# Editing a minibinder against FlgB

Our target was FlgB, a rod protein of the flagellar basal body, from a Planctomycetales bacterium. The site was a largely hydrophobic surface, mostly helical, with a short loop and several charged side chains.

The target sequence, possibly one domain of the protein: MSVKPAQFDMLREMLNAADLRHQVISQNIANVNTPGYKRQDLEFSDLLAKVLSDTDGNNLGEVQTRVFEVSGMPERADGNSVDIDLEMGQLSKNAMKYQTLAQVLSSNLAMMRSAISGR

The starting minibinder, 89 residues long: MSEKEEDKILDKVEEYIIEALKKGDKEGIKKIKELAEKIVKLSFKSKYKLNNIFFKYYEEAKKKGNIKDMSIILKLFDIIIDIYLENNQ

Here is the predicted structure of the unmutated complex.
């Protein structure tokens, strides 16, 4: 879109937060067999604050490494706190959230087109 | 639901947004979740109106550069998105 209505700024930022969350979950999954790895978790508010404060987004990957354990997840004998079944569930939920946000955007565009046409 | 009943739901959600901006988001999240079954049943037109209420408050916070309020509004709308997602249930 060459012109972005103000309402799309909010949705774009939420889509960016979902994308960042995807990266965090993917990193946890990639480290499921890494001895001593502590599951990374960012509160949704932290994800949003990071997205809102970044003007160019260059630091998204580095945020993942600075916010680590806050949930108290159990650790395996090797010190790893990743639960692969939980991570896969979070990945799926995050993908569905992304799709729902895209649907909200699509619905808003359809409603705007209907209002313009008078129907 | 009637349009009048749906408008009452929209008014409640707006009240919860205002309260969250004053007192923090914790109680607003709880109150919005308590409305989940009514929110999921909103008509397309009323969901559009609901979304635009959030857009309005977000844009006002953005104009003021109020990152805290922007974050609160996004957290509350994230709950709305979760409720819409459960519409497939």
């Amino acid at each position: 879109m060459s012109v972005k209505p103000a309402q799309f700024d909010m949705l774009r930022e939420m889509l960016n937060a979902a994308d960042l969350r995807h990266q965090v979950i993917s990193q946890n999954i990639a480290n499921v067999n890494t001895p001593g790895y502590k599951r990374q978790d960012l509160e949704f508010s932290d994800l949003l604050a990071k997205v809102l404060s970044d003007t160019d987004g260059n630091n998204l990957g580095e945020v993942q490494t600075r916010v680590f354990e806050v949930s108290g997840m159990p650790e395996r004998a090797d010190g790893n706190s990743v639960d692969i079944d939980l991570e896969m569930g979070q990945l799926s939920k995050n993908a569905m959230k992304y799709q729902t946000l895209a649907q909200v955007l699509s619905s808003n565009l359809a409603m705007m087109r209907s209002a313009i046409s008078g129907r | 639901m009637s349009e009048k009943e749906e408008d009452k739901i929209l008014d409640k959600v707006e009240e919860y947004i205002i309260e969250a901006l004053k007192k923090g988001d914790k109680e607003g999240i709880k109150k919005i979740k308590e409305l989940a079954e009514k929110i999921v049943k909103l008509s397309f037109k009323s969901k559009y109106k609901l979304n635009n209420i959030f857009f309005k408050y977000y844009e006002e916070a953005k104009k003021k550069g109020n990152i805290k309020d922007m974050s609160i509004i996004l957290k509350l709308f994230d709950i709305i998105i979760d409720i819409y997602l459960e519409n497939n249930q």

The binder's third and fourth helices lay against target residues including M10, M14, L52, V104 and M111, with salt bridges to the target's D9 and K97. All structures and binding effects here were computed, not measured. A script chose the edits, applying each set to the best design so far, which we'll call the baseline.

## Design 1: Y58H/F77E

We began with two aromatic residues: Y58 rested on target M10, and F77 on target M10 and M14. In the prediction, Y58H/F77E seemed to hurt binding badly. No reliable pose emerged, but burying a charged glutamate against methionines was a plausible cost.

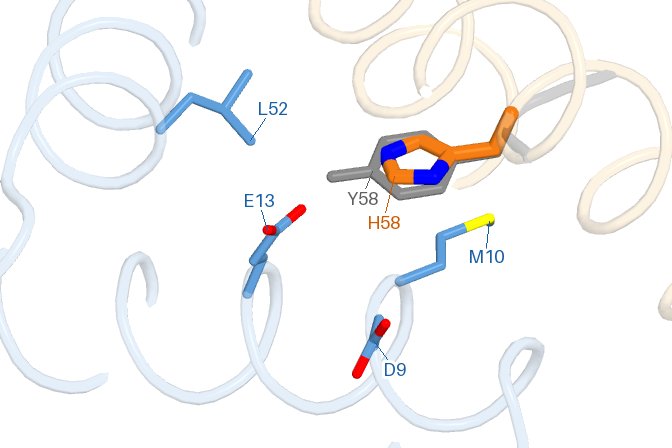
Y58H near target D9, M10, E13 and L52, with the old side chain gray, the new one orange and the target's residues blue. These views use one predicted model apiece and draw its polar contacts as dashes; the text goes by what most predictions agree on, which may be fewer bonds.

## Design 2: M70Y/I73F/K75L/F77Y

On helix 4, M70 touched target L52, K75 target S45, and F77 target M10 and M14; I73 had no steady partner. With these edits in place, predicted engagement was far worse than the baseline's. The complex could not be modelled confidently. Extra rings may have crowded the interface, or the hydroxyl at 77 may have lacked a partner.

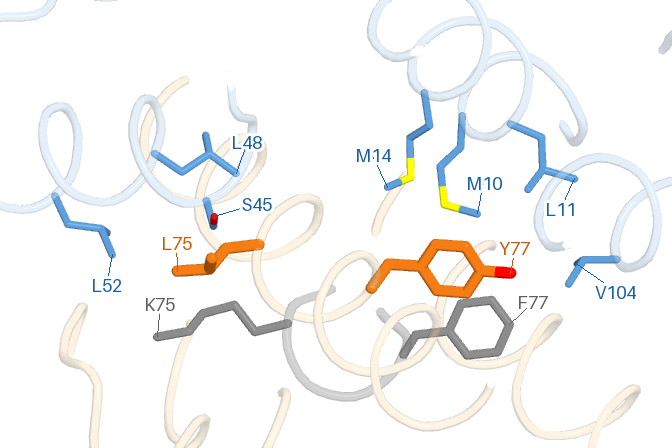
F77Y and K75L, with target residues including M10, M14 and S45.

## Design 3: F55Y/F77Y/I81L/D82F

F55 and F77 shared target M10, I81 lay on target T100 and L101, and D82 paired with target K97. The modelled interaction with this variant suffered greatly, and its placement was uncertain. Adding hydroxyls to a greasy patch while removing a salt bridge offered two possible explanations.

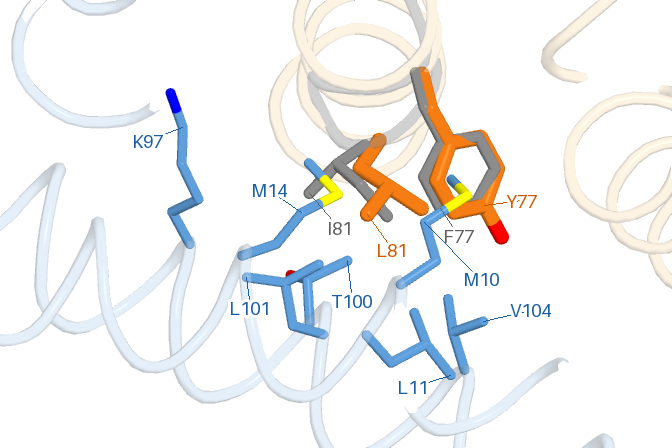
I81L and F77Y beside target M10, M14, T100 and L101.

## Design 4: F55M/S71N/F77M/L85F

F55 reached target Q7, M10, L11 and N108, and F77 covered target M10 and M14. S71 grazed target L52, while L85 met target M96. These edits seemed to hurt predicted binding severely. Without a trustworthy pose, we could only suspect that losing both central rings at once cost too much packing.

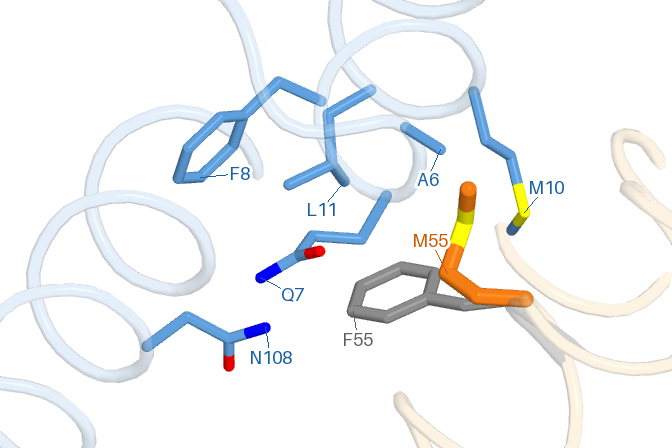
F55M among target Q7, F8, M10, L11 and N108.

## Design 5: K45H/K75A

Here two lysines changed: K45, against target M111, and K75, against target S45. With K45H/K75A in place, the target was predicted to be engaged about as well as by the baseline. H45 kept its partner, and A75 just brushed target L48, suggesting that neither lysine was essential. We stayed with the starting design.

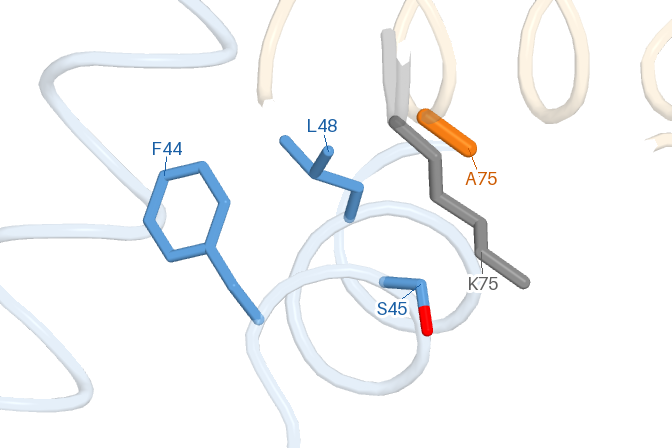
K75A near target F44, S45 and L48.

## Design 6: Y58K/E59W/L74W/Y84W

Y58 contacted target M10, E59 target A6, and Y84 target V104, while L74 sat among target M10, M14, L48 and L52. The computed interaction suffered heavily, leaving no dependable arrangement to inspect. Three tryptophans may have been too bulky, particularly in the enclosed space at 74.

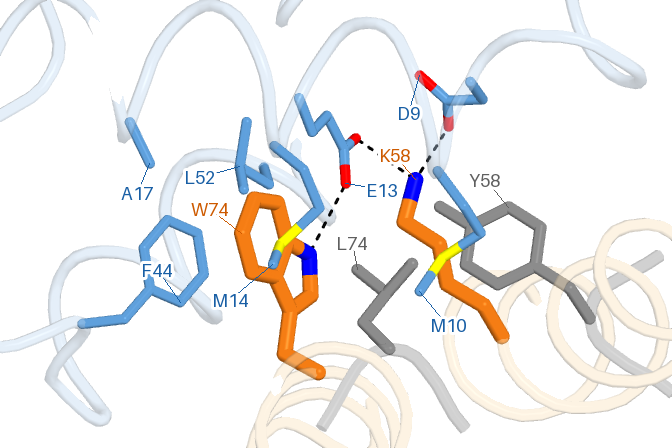
L74W and Y58K, with target M10, E13, M14, F44 and L52.

## Design 7: Y48G/Y58H

Two tyrosines on helix 3 came next: Y48, lying on target N108 and M111, and Y58, on target M10. Replacing them seemed to hurt modelled binding greatly. The binder adopted a different pose, where G48 had no lasting contact and H58 hydrogen-bonded to target T100 and the backbone of target M96. Losing the tyrosines' packing, perhaps with glycine loosening the helix, may have undone the original fit.

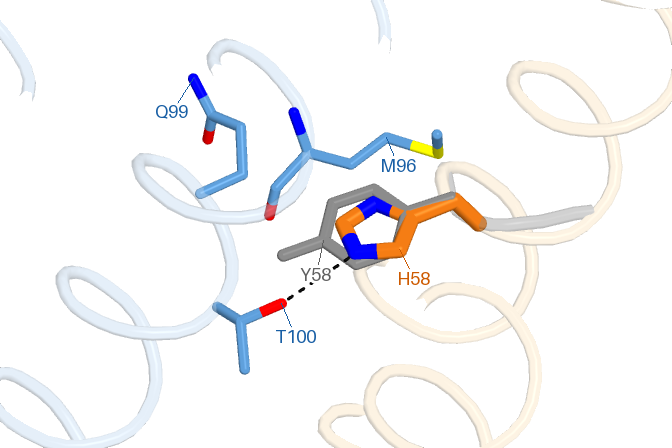
Y58H with target M96, Q99 and T100.

## Design 8: K45M/L85I

At opposite ends of the interface, K45 leaned on target M111 and L85 on target M96. With K45M/L85I in place, predicted engagement was better, and this became the baseline. M45 retained target M111, while I85 reached target M96, K97 and T100. Isoleucine's branching may have fitted that surface better, and methionine offered a nonpolar partner for target M111, though neither edit was tested alone.

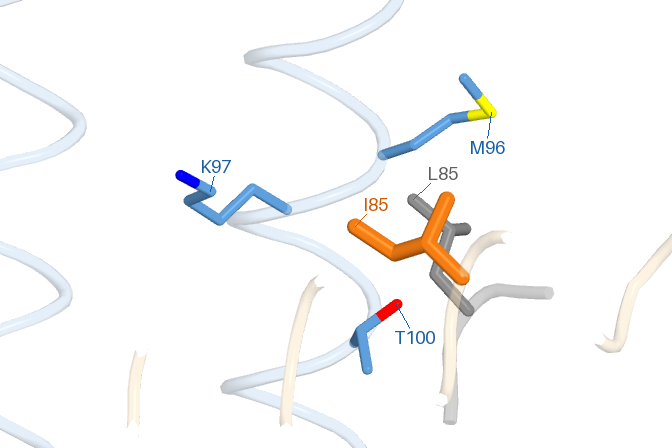
L85I beside target M96, K97 and T100.

## Design 9: F55V/Y58L/E59D/K62E

In the new baseline, F55 touched target M10 and L11, and Y58 touched target M10 and hydrogen-bonded to target E13. E59 met target A6, and K62 paired with target D9. The variant's predicted interaction suffered sharply, with no convincing pose. Likely contributors were smaller hydrophobic side chains and a negative charge facing the target's acids.

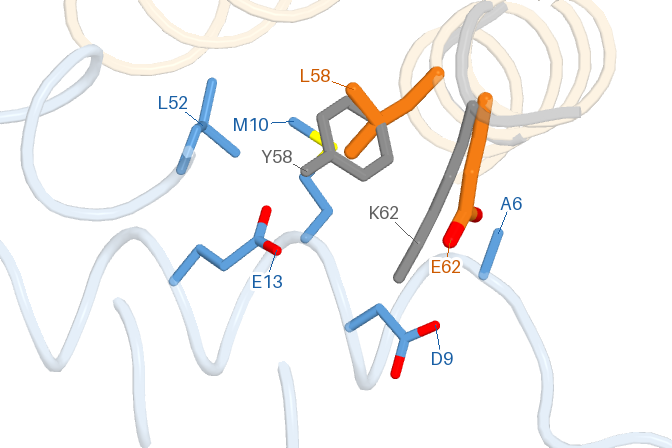
K62E and Y58L near target D9, M10 and E13.

## Design 10: Y48F/E59M/Y84Q/I85V

Y48 lay on target N108 and M111, E59 on target A6, Y84 on target T100, and I85 on target M96, K97 and T100. The edits seemed to hurt computed binding. F48, M59 and V85 kept their partners, but Q84 only skimmed target T100. Thinner packing at 84 and 85 may have outweighed gains elsewhere, such as F77 reaching target L11.

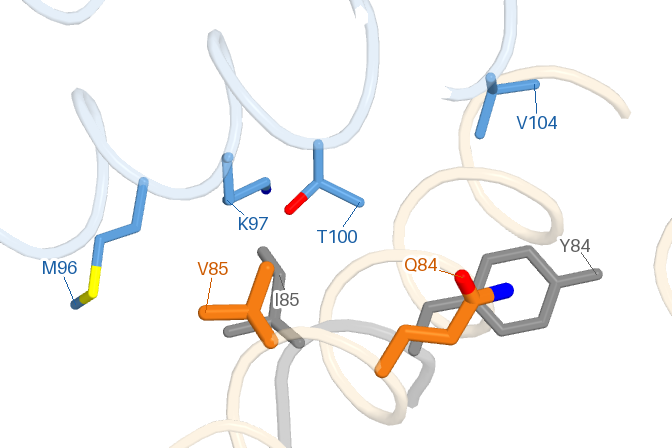
I85V and Y84Q with target M96, K97, T100 and V104.

## Design 11: F54I/D78F

F54 rested on target M10; D78 touched target F44 and formed a salt bridge with target K97. With F54I/D78F in place, modelled engagement was far worse than the baseline's. I54 kept its contact, and F78 lay against target M14 and F44. The new hydrophobic contact probably could not make up for the lost charge pair, although F54I may also have contributed.

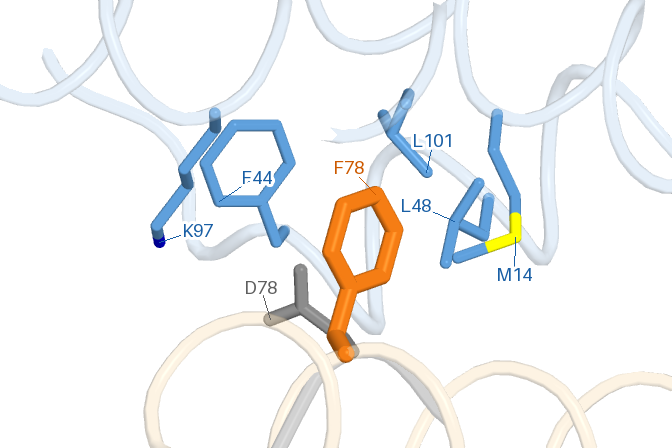
D78F among target M14, F44, L48, K97 and L101.

## Design 12: Y48M/F54L

Y48 covered target N108 and M111, and F54 target M10. The predicted interaction with the Y48M/F54L variant suffered. M48 added target S107, but L54 scarcely reached target M10. The binder's F44 and M45 also lost target M111, and Y84 lost target T100, so the two rings may have helped seat other residues.

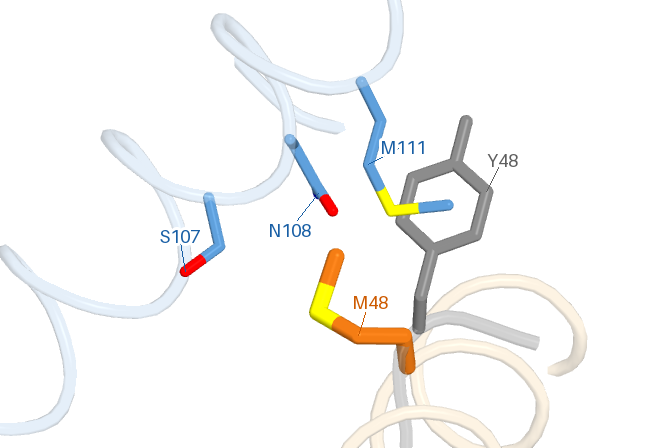
Y48M beside target S107, N108 and M111.

## Design 13: F44L/Y58E/D78A/I81V

The binder's F44 contacted target S107 and M111, Y58 met target M10 and E13, and D78 and I81 both engaged target K97. These edits seemed to hurt predicted binding drastically, and no pose was credible. They trimmed hydrophobic side chains, removed a salt bridge and put an acid near target E13, any of which could have mattered.

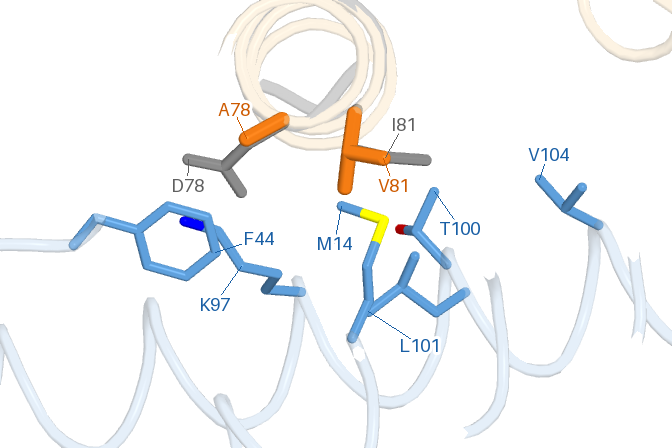
I81V and D78A near target F44, K97, T100 and L101.

## Design 14: S71I/D78E

S71 had no consistent contact, while D78 met target F44 and K97. With S71I/D78E in place, computed engagement roughly matched the baseline, which we kept. I71 grazed target S45 and L48, and E78 preserved both the packing and the salt bridge. Charge at 78 apparently mattered more than exact length.

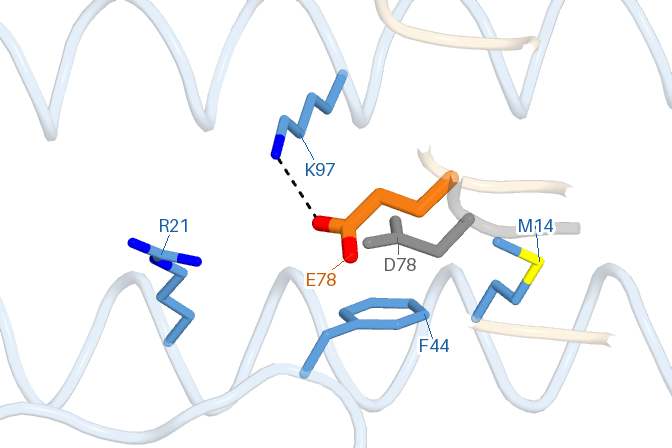
D78E with target M14, R21, F44 and K97.

## Design 15: Y48F/S71I

Y48 sat against target N108 and M111, and S71 again lacked a steady partner. The modelled interaction with this variant was essentially unaffected, so the baseline stood. F48 kept both contacts, suggesting that the hydroxyl was dispensable. I71 reached target A49 without evident benefit.

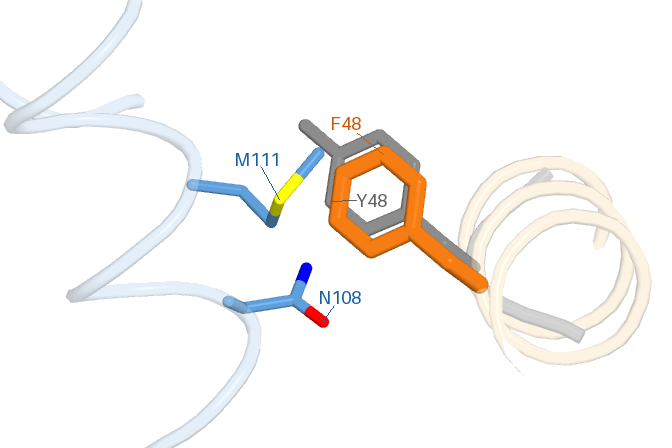
Y48F beside target N108 and M111.

## Design 16: M45V/I67W/I73V/D78F

M45 touched target M111, I67 target L52, and I73, faintly, target M10; D78 paired with target K97. The edits seemed to hurt predicted binding greatly. W67 kept its partner, but neither valine held a contact, and I85 lost target T100. F78 again met target M14 and F44 without the salt bridge, strengthening our suspicion that the acid mattered.

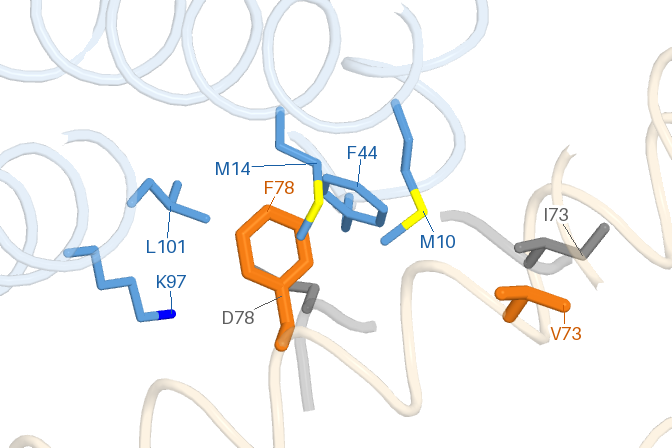
D78F and I73V with target M10, M14, F44, K97 and L101.

## Design 17: N51D/Y58F/I73L/F77M

N51 lay on target V104, while Y58, F77 and, marginally, I73 shared target M10. With these edits in place, predicted engagement was about level, and the baseline stayed. D51 and L73 behaved like their predecessors. F58 lost the hydrogen bond to target E13 but touched target D9, M10 and L52, and M77 still covered target M10 and M14. Nonpolar packing therefore appeared sufficient at 58 and 77 in this setting.

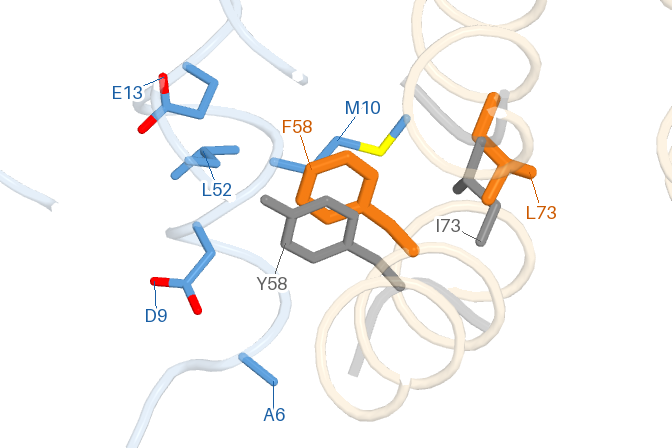
Y58F and I73L near target D9, M10, E13 and L52.

## Design 18: L10I/N51D/L74A/D78E

The binder's L10, on helix 1, made no steady target contact. N51 touched target V104, L74 target M10 and M14, and D78 target F44 and K97. The predicted interaction benefited, and all four edits were kept.

I10 remained out of contact, D51 hydrogen-bonded to target N108, A74 met target M14 and F44, and E78 formed salt bridges with both target R21 and K97. F55 also gained target F8 and N108. Since N51D and D78E had each appeared in designs that merely matched the baseline, the small alanine may have let them settle differently, though no design isolated that effect.

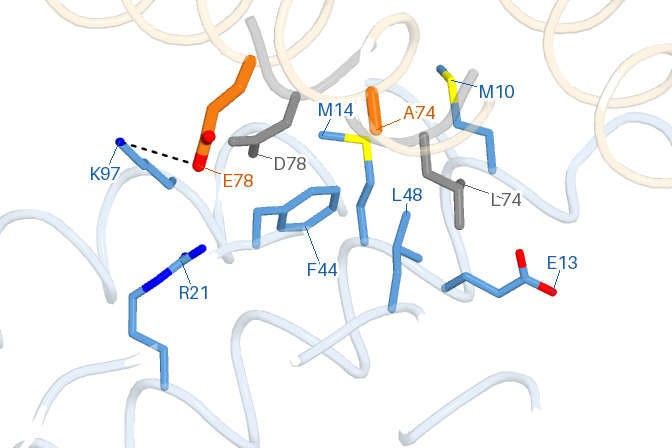
L74A and D78E among target M10, M14, R21, F44 and K97.

## What the target wants

Design 18 was the best overall, carrying L10I/K45M/N51D/L74A/D78E/L85I. It was predicted to bind far better than the starting design, with a confidently modelled interface.

Its sequence: MSEKEEDKIIDKVEEYIIEALKKGDKEGIKKIKELAEKIVKLSFMSKYKLDNIFFKYYEEAKKKGNIKDMSIIAKLFEIIIDIYIENNQ

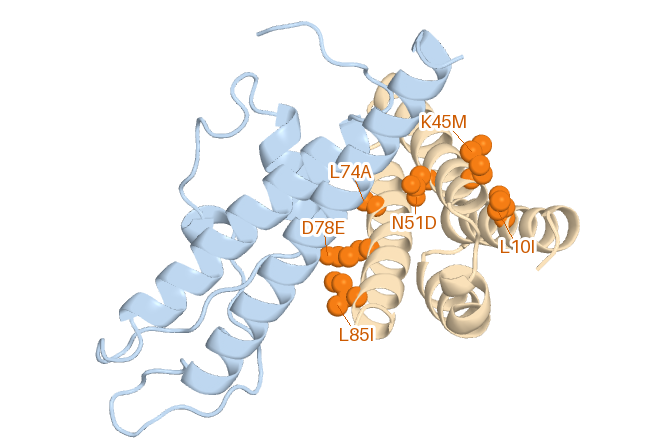
The whole final complex, with the target pale blue, the binder pale orange and side chains that differ from the start as orange spheres.

So what should we take away? The predictions favored a hydrophobic center over target M10, L11 and M14, supplied by the binder's F54, F55, Y58 and F77. Phenylalanine at 58 and methionine at 77 were tolerated together, and a small alanine fitted at 74. At one end, they favored an aromatic ring at 48 and methionine at 45 against target M111. At the other, I81, Y84 and I85 covered the surface around target T100.

Around that packing, they favored complementary polar groups: an acid at 78 for target K97, with glutamate also able to reach target R21; D82 for target K97; K62 for target D9 and E13; and D51 for target N108. Binder positions 71 and 75 appeared permissive.

Because the edits came in groups, the cautions remain inferences. The predictions argued against polar or charged side chains at 77, removing the acid at 78, adding acids opposite target D9 and E13, stripping the rings from helix 3, and crowding the interface with tryptophans.